# A minibinder against a DUF1902 protein

The binder covers a surface made of strands, loops and a helix on a DUF1902 domain-containing protein from Hyphomicrobiales. Nonpolar residues fill the middle of this patch, with acidic residues on either side.

Target: MIRHAVIRCAWDNDAGVWFVQETDIPGLMTEAPTLDALRRKLPIMIRDLDAFASGTEVELDLIAHAHERIRFEAA

Starting binder, 94 residues: MKIEEFKEILEKVKKLEKKAKKEAEKADEKDREKLNAIAIALASSKKGGKVILRKAESGKMPEKEREKMLEKFIKMLGEAYERLKKRYEKVLSQ

Predicted structure:
Amino acid sequence: MIRHAVIRCAWDNDAGVWFVQETDIPGLMTEAPTLDALRRKLPIMIRDLDAFASGTEVELDLIAHAHERIRFEAA
Amino acid sequence: MKIEEFKEILEKVKKLEKKAKKEAEKADEKDREKLNAIAIALASSKKGGKVILRKAESGKMPEKEREKMLEKFIKMLGEAYERLKKRYEKVLSQ
Repeated sequence: MIRHAVIRCAWDNDAGVWFVQETDIPGLMTEAPTLDALRRKLPIMIRDLDAFASGTEVELDLIAHAHERIRFEAA
Repeated sequence: MKIEEFKEILEKVKKLEKKAKKEAEKADEKDREKLNAIAIALASSKKGGKVILRKAESGKMPEKEREKMLEKFIKMLGEAYERLKKRYEKVLSQ
């Protein structure tokens, strides 16, 4: 059985981390300081949450976005 | 209030993390690995929850948006707690 799951991650400037903002994987709440750290953490956590039955192949789409507001001051 | 409900779930996650760590110290090697993995997952959920709590308490978010966010993450953190609690209890019952 092949499952497709989406994980939307957002950057939080105040905490300095990427966090899971939205996903269809139940109970997947976590954060990491880099996307690389988050990518390595997610499969381990999904396994530990018992999110999928044994023998399930899962395709993960990781979507990361960041919002930035920039102000330019006139001299 | 949604923020108090979220805080209560976060405290449950923190307490279970502490319990899993204590039980891992007592367990044989096989059960210790399982309990430590559960504790690490709980710590990860706790950290994710702290991000959401800080956002809710920041004052930077309209009240309606904050309550909607909290409602979503109450469900998600509660699910994390229940799944990890189920695994924790299974290890201790064996």

Binder helix 2 lies against target D12, F19, E31 and M45, while helix 3 covers the target's P26–M29 loop and reaches D48 and L49. All structures and binding outcomes here are computed predictions, not measurements. Each variant is compared with its parent, the best design so far.

## Helices 1 and 3 and the target loop

K15E reverses a charge on binder helix 1, where K15 has no steady target contact. The predicted call is greatly reduced binding. No reliable bound arrangement emerges, and the contacts do not explain why.

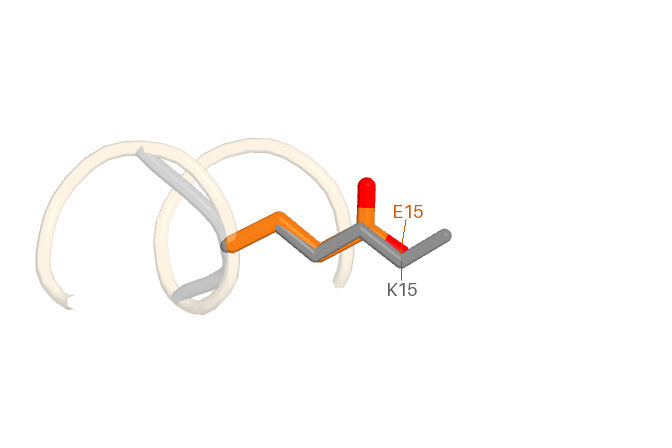
K15E is overlaid on the parent's pose, old side chain gray and new orange, with no target residue (blue in other close-ups) near enough to draw. These views use one predicted model apiece and draw its polar contacts as dashes; the text follows the consensus of the predictions, so the two can differ.

E79S shortens a helix 3 glutamate that rests against target P26 and G27. It would seem to leave predicted affinity far lower. The binder has no convincing placement, perhaps because serine is too short to cover the loop.

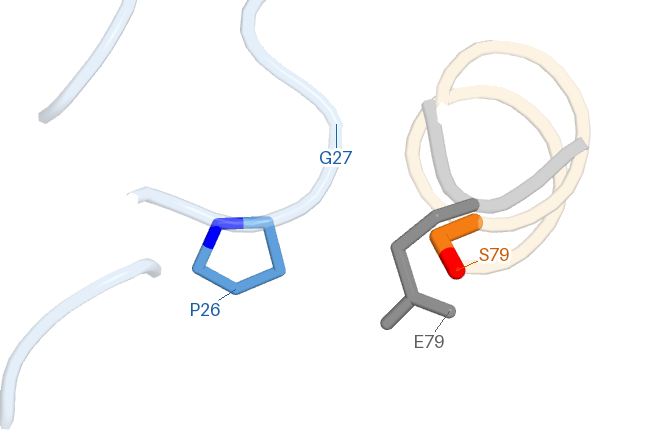
E79S is overlaid on the parent's pose beside target P26 and G27.

In K60R/L77E/R83V, the binder's original K60 pairs with target D14, L77 touches M29, and R83 lies against P26 and L49 while hydrogen bonding to the L49 and D50 backbone. According to the structural model, binding decreases sharply. Docking becomes uncertain. A charge beside M29 or the loss of arginine's hydrogen bonds could be responsible, but neither is isolated.

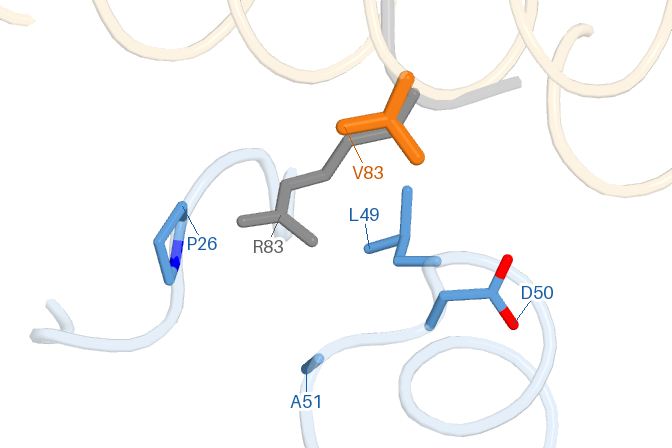
R83V is shown with target P26, L49, D50 and A51.

F6L replaces a helix 1 ring that only grazes target M29. With it, the binder is predicted to hold the target far less firmly. No dependable pose remains, which so slight a contact does not explain.

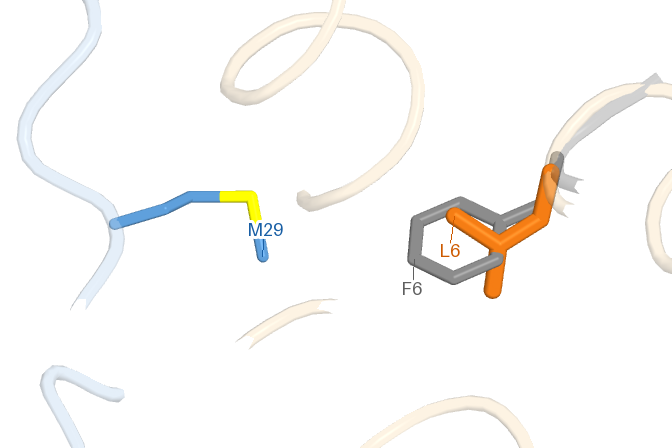
F6L is overlaid on the parent's pose near target M29.

## The target strands and neighboring loop

K55R changes a helix 2 lysine that touches target D12 and F19 and forms a salt bridge with D12. This variant, set against the parent, is a stronger predicted binder and is carried forward. Arginine keeps the same partners. Its flat, charged end may suit the carboxylate and aromatic ring better.

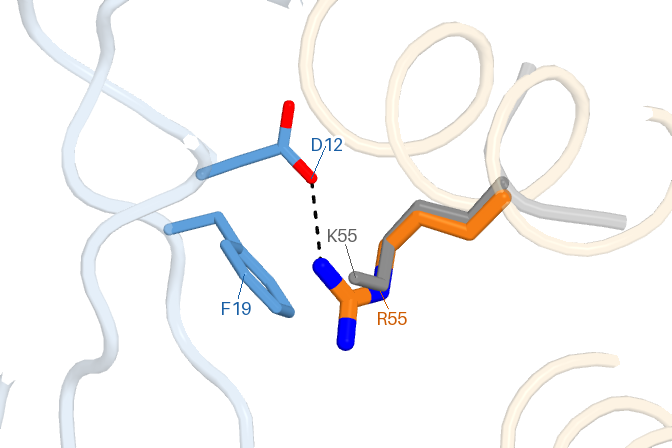
K55R is shown with target D12 and F19.

R55K/L77Y/R83A alters the binder's contacts with target D12 and F19 (from R55), M29 (from L77), and P26, L49 and D50 (from R83). Against the parent, it is predicted to be a much poorer binder. The complex is no longer well defined. Undoing K55R probably contributes, as may crowding by tyrosine and the loss of R83's hydrogen bonds.

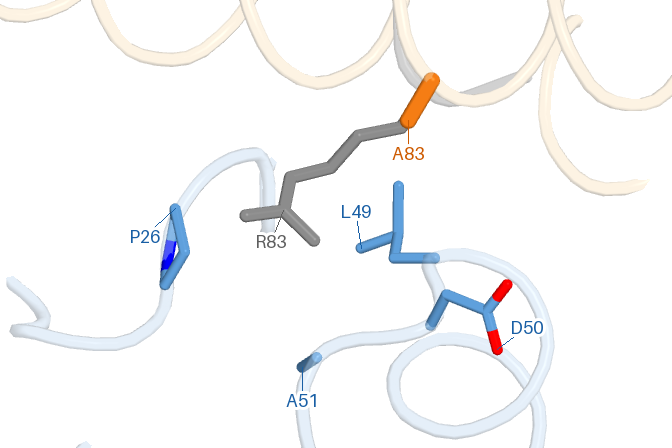
R83A is overlaid on the parent's pose beside target P26, L49, D50 and A51.

M76Q puts an amide on helix 3 where methionine lies along target P26, G27, L28 and M29. The predicted call is reduced binding. Glutamine touches M29 and hydrogen bonds to the target's I25 backbone, but its other loop packing goes, and binder R83 leaves P26. The new bond may not repay those losses in this parent.

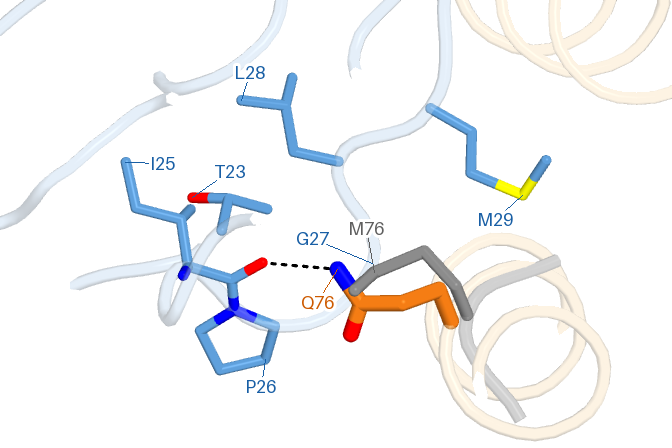
M76Q is shown with target T23 and I25 through M29.

S45T adds a methyl group to a helix 2 serine that brushes target M29 and M45. It would seem to leave predicted affinity higher, and this variant becomes the parent. Threonine's contacts are equally faint, so they do not explain the gain.

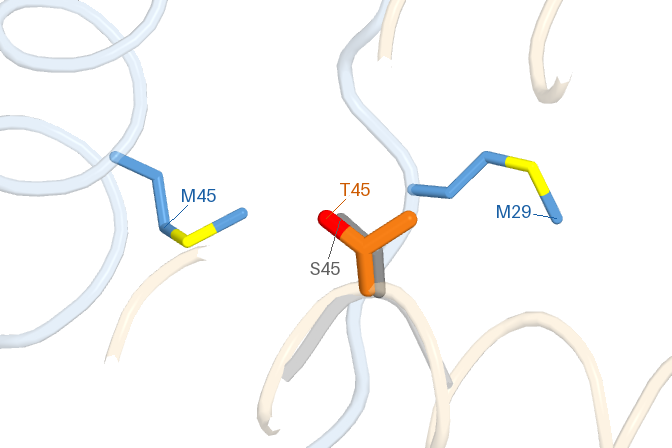
S45T is shown with target M29 and M45.

F6N/I52L/L84F changes binder residues that now rest on target M29, F19 and L49, respectively. According to the structural model, it decreases binding. L52 adds target M29 and F84 adds D48, but N6 loses steady contact. Binder V51, K60 and K72 also lose their links to E31, D14 and Q21. This suggests a shifted fit that cannot be assigned to any one mutation.

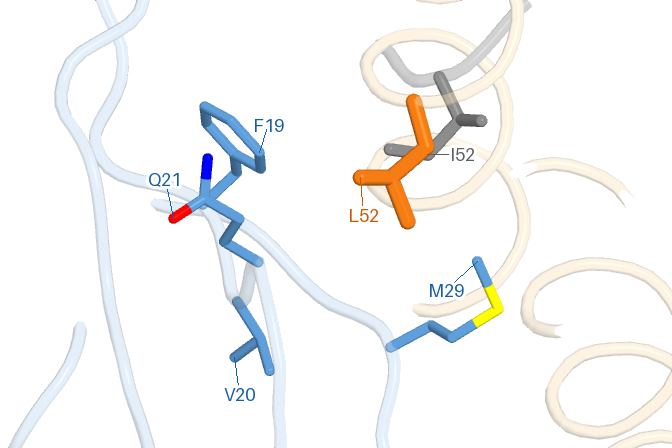
I52L is shown with target F19, V20, Q21 and M29.

M76Q returns in the parent carrying T45, where methionine still covers target P26 through M29. With it, the binder is predicted to hold about as firmly, and M76 stays. Glutamine now hydrogen bonds to the target backbone at I25, G27 and L28. This fuller bonding may offset the lost packing.

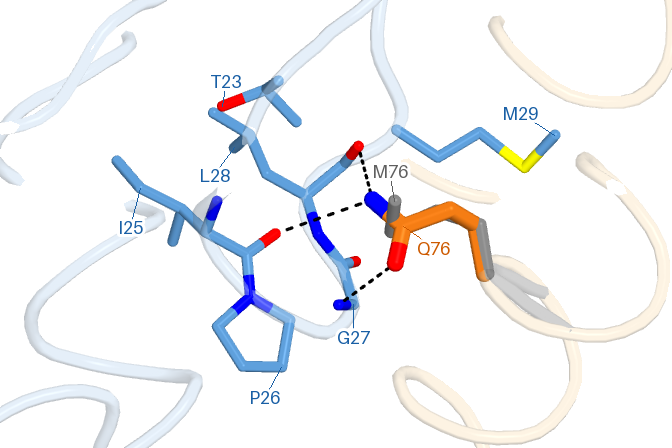
M76Q is shown beside target T23 and the I25–M29 loop.

## Around the target helix

R87K changes a helix 3 arginine that engages target D48 through packing, a salt bridge and a hydrogen bond to its backbone. Set against the parent, the variant is a roughly equivalent binder in the prediction, and is not kept. Lysine retains the backbone bond and moves its packing and salt bridge to target D50, apparently an even trade.

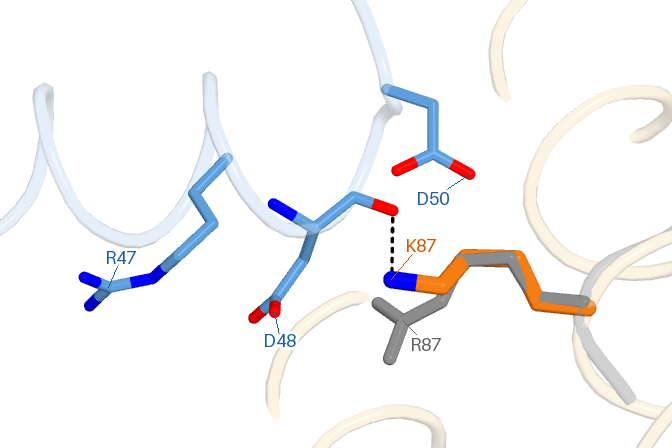
R87K is shown with target R47, D48 and D50.

A37S/A41T/K47G changes binder helix 2, where A37 grazes target D48, A41 sits against D48, and K47 leans on E31. Against the parent, it is predicted to be a better binder, and all three mutations are carried forward. S37 hydrogen bonds to target R47 and D48, T41 packs against M45 and D48 and hydrogen bonds to D48, and G47 scarcely reaches E31.

Binder S44 trades a hydrogen bond to target K41 for a backbone one to T30, while binder R87 loses its bond to the D48 backbone and approaches the positive R47. The new hydroxyl bonds plausibly drive the gain, although no mutation is tested alone.

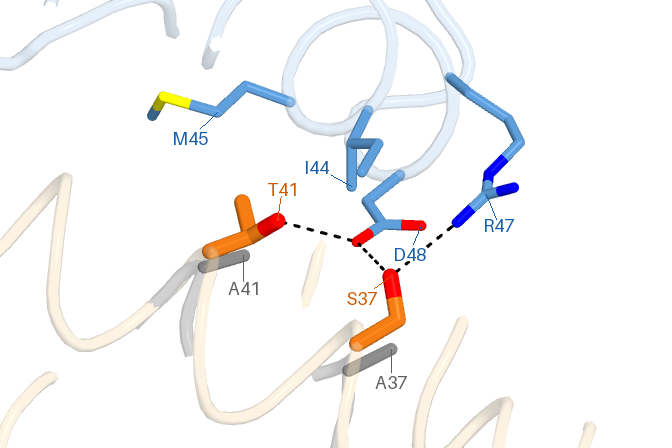
A41T and A37S are shown with target I44, M45, R47 and D48.

R87V removes the binder charge that pairs with target D48 but also sits near R47. The predicted call is little change in binding, so R87 stays. Valine only skims D48 and D50, binder K34 nears target R47, and S44 loses its bond to T30. The lost attraction and relieved repulsion may roughly cancel.

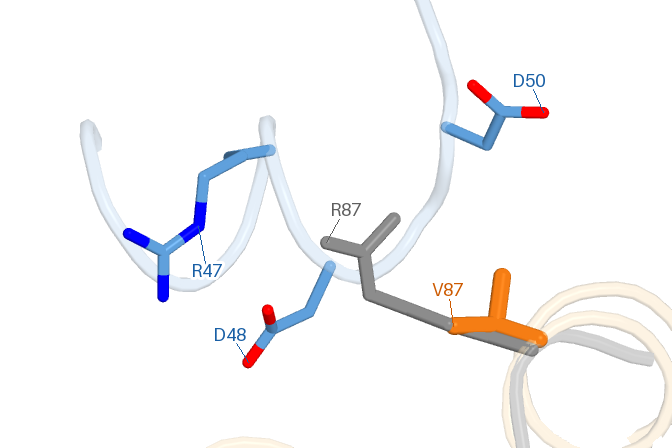
R87V is shown with target R47, D48 and D50.

## Edges of the loop and strands

E79L makes the binder's contact with target P26 and G27 nonpolar. It would seem to leave predicted affinity about where it was, and is not kept. Leucine still covers P26. Taken with E79S, this suggests that side-chain bulk matters more than charge here, though the parents differ.

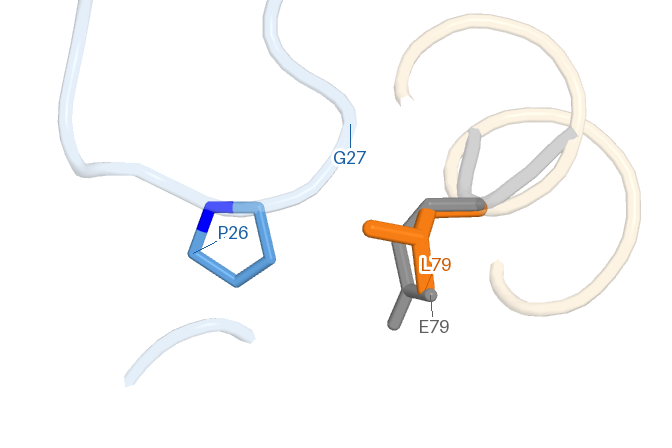
E79L is shown with target P26 and G27.

In R54E/R55K/E79H, the binder's original R54 brushes target A15, R55 engages D12 and F19, and E79 meets P26 and G27. According to the structural model, binding decreases greatly. No clear docking position remains. A new negative charge near target D12 and D14 may compound the loss of R55, but histidine could also contribute.

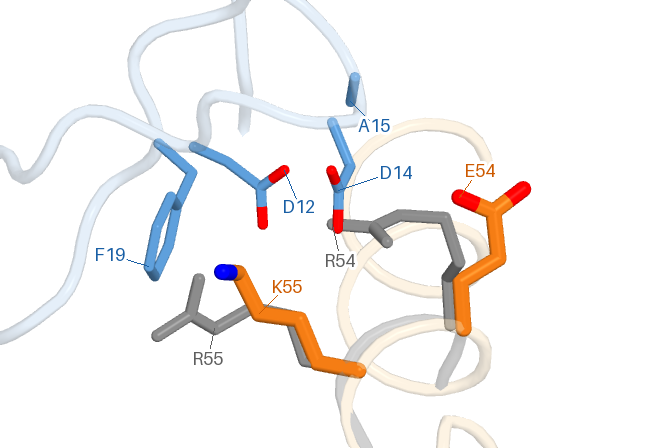
R55K and R54E are overlaid on the parent's pose beside target D12, D14, A15 and F19.

F6L is tried again, now with the binder's ring resting on target M29. With it, the binder is predicted to hold about as firmly, and F6 stays. Leucine makes no steady contact. Perhaps the mutations gained along the way let this parent tolerate a change the starting design could not.

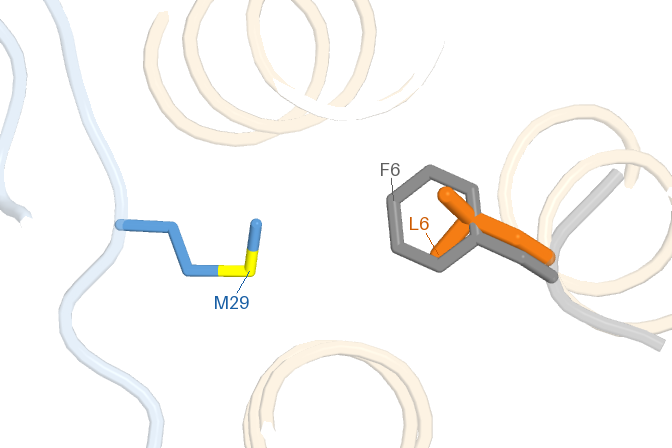
F6L is shown with target M29.

## What this target wants

The best design carries A37S/A41T/S45T/K47G/K55R, all on helix 2. It is predicted to bind far better than the start, with a confidently modelled interface.

Final binder: MKIEEFKEILEKVKKLEKKAKKEAEKADEKDREKLNSIAITLASTKGGGKVILRRAESGKMPEKEREKMLEKFIKMLGEAYERLKKRYEKVLSQ

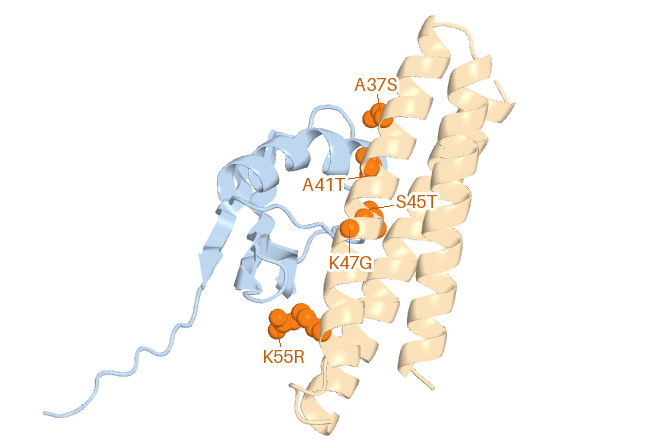
The final complex shows the target in pale blue and the binder in pale orange, with side chains that differ from the start as orange spheres.

On binder helix 2, the predictions favor arginine at 55 against target D12 and F19, and threonine at 45. They also favor small hydroxyl side chains at 37 and 41 facing target D48, tested only together with glycine at 47.

On helix 3, they favor covering the target loop with methionine at 76 and a side chain the size of glutamate or leucine at 79. Glutamine matches methionine only in the parent where it bonds more fully to the loop backbone. L77 on target M29 and R83 at the L49–D50 backbone look worth keeping, although they change only in combinations. Position 87 accepts lysine or valine.

The predictions argue against serine at binder position 79, glutamate at 15, and the combinations that replace R55 or R83. Tolerance at 6 and 76 depends on the parent, so a mutation that is neutral in one design may be costly in another.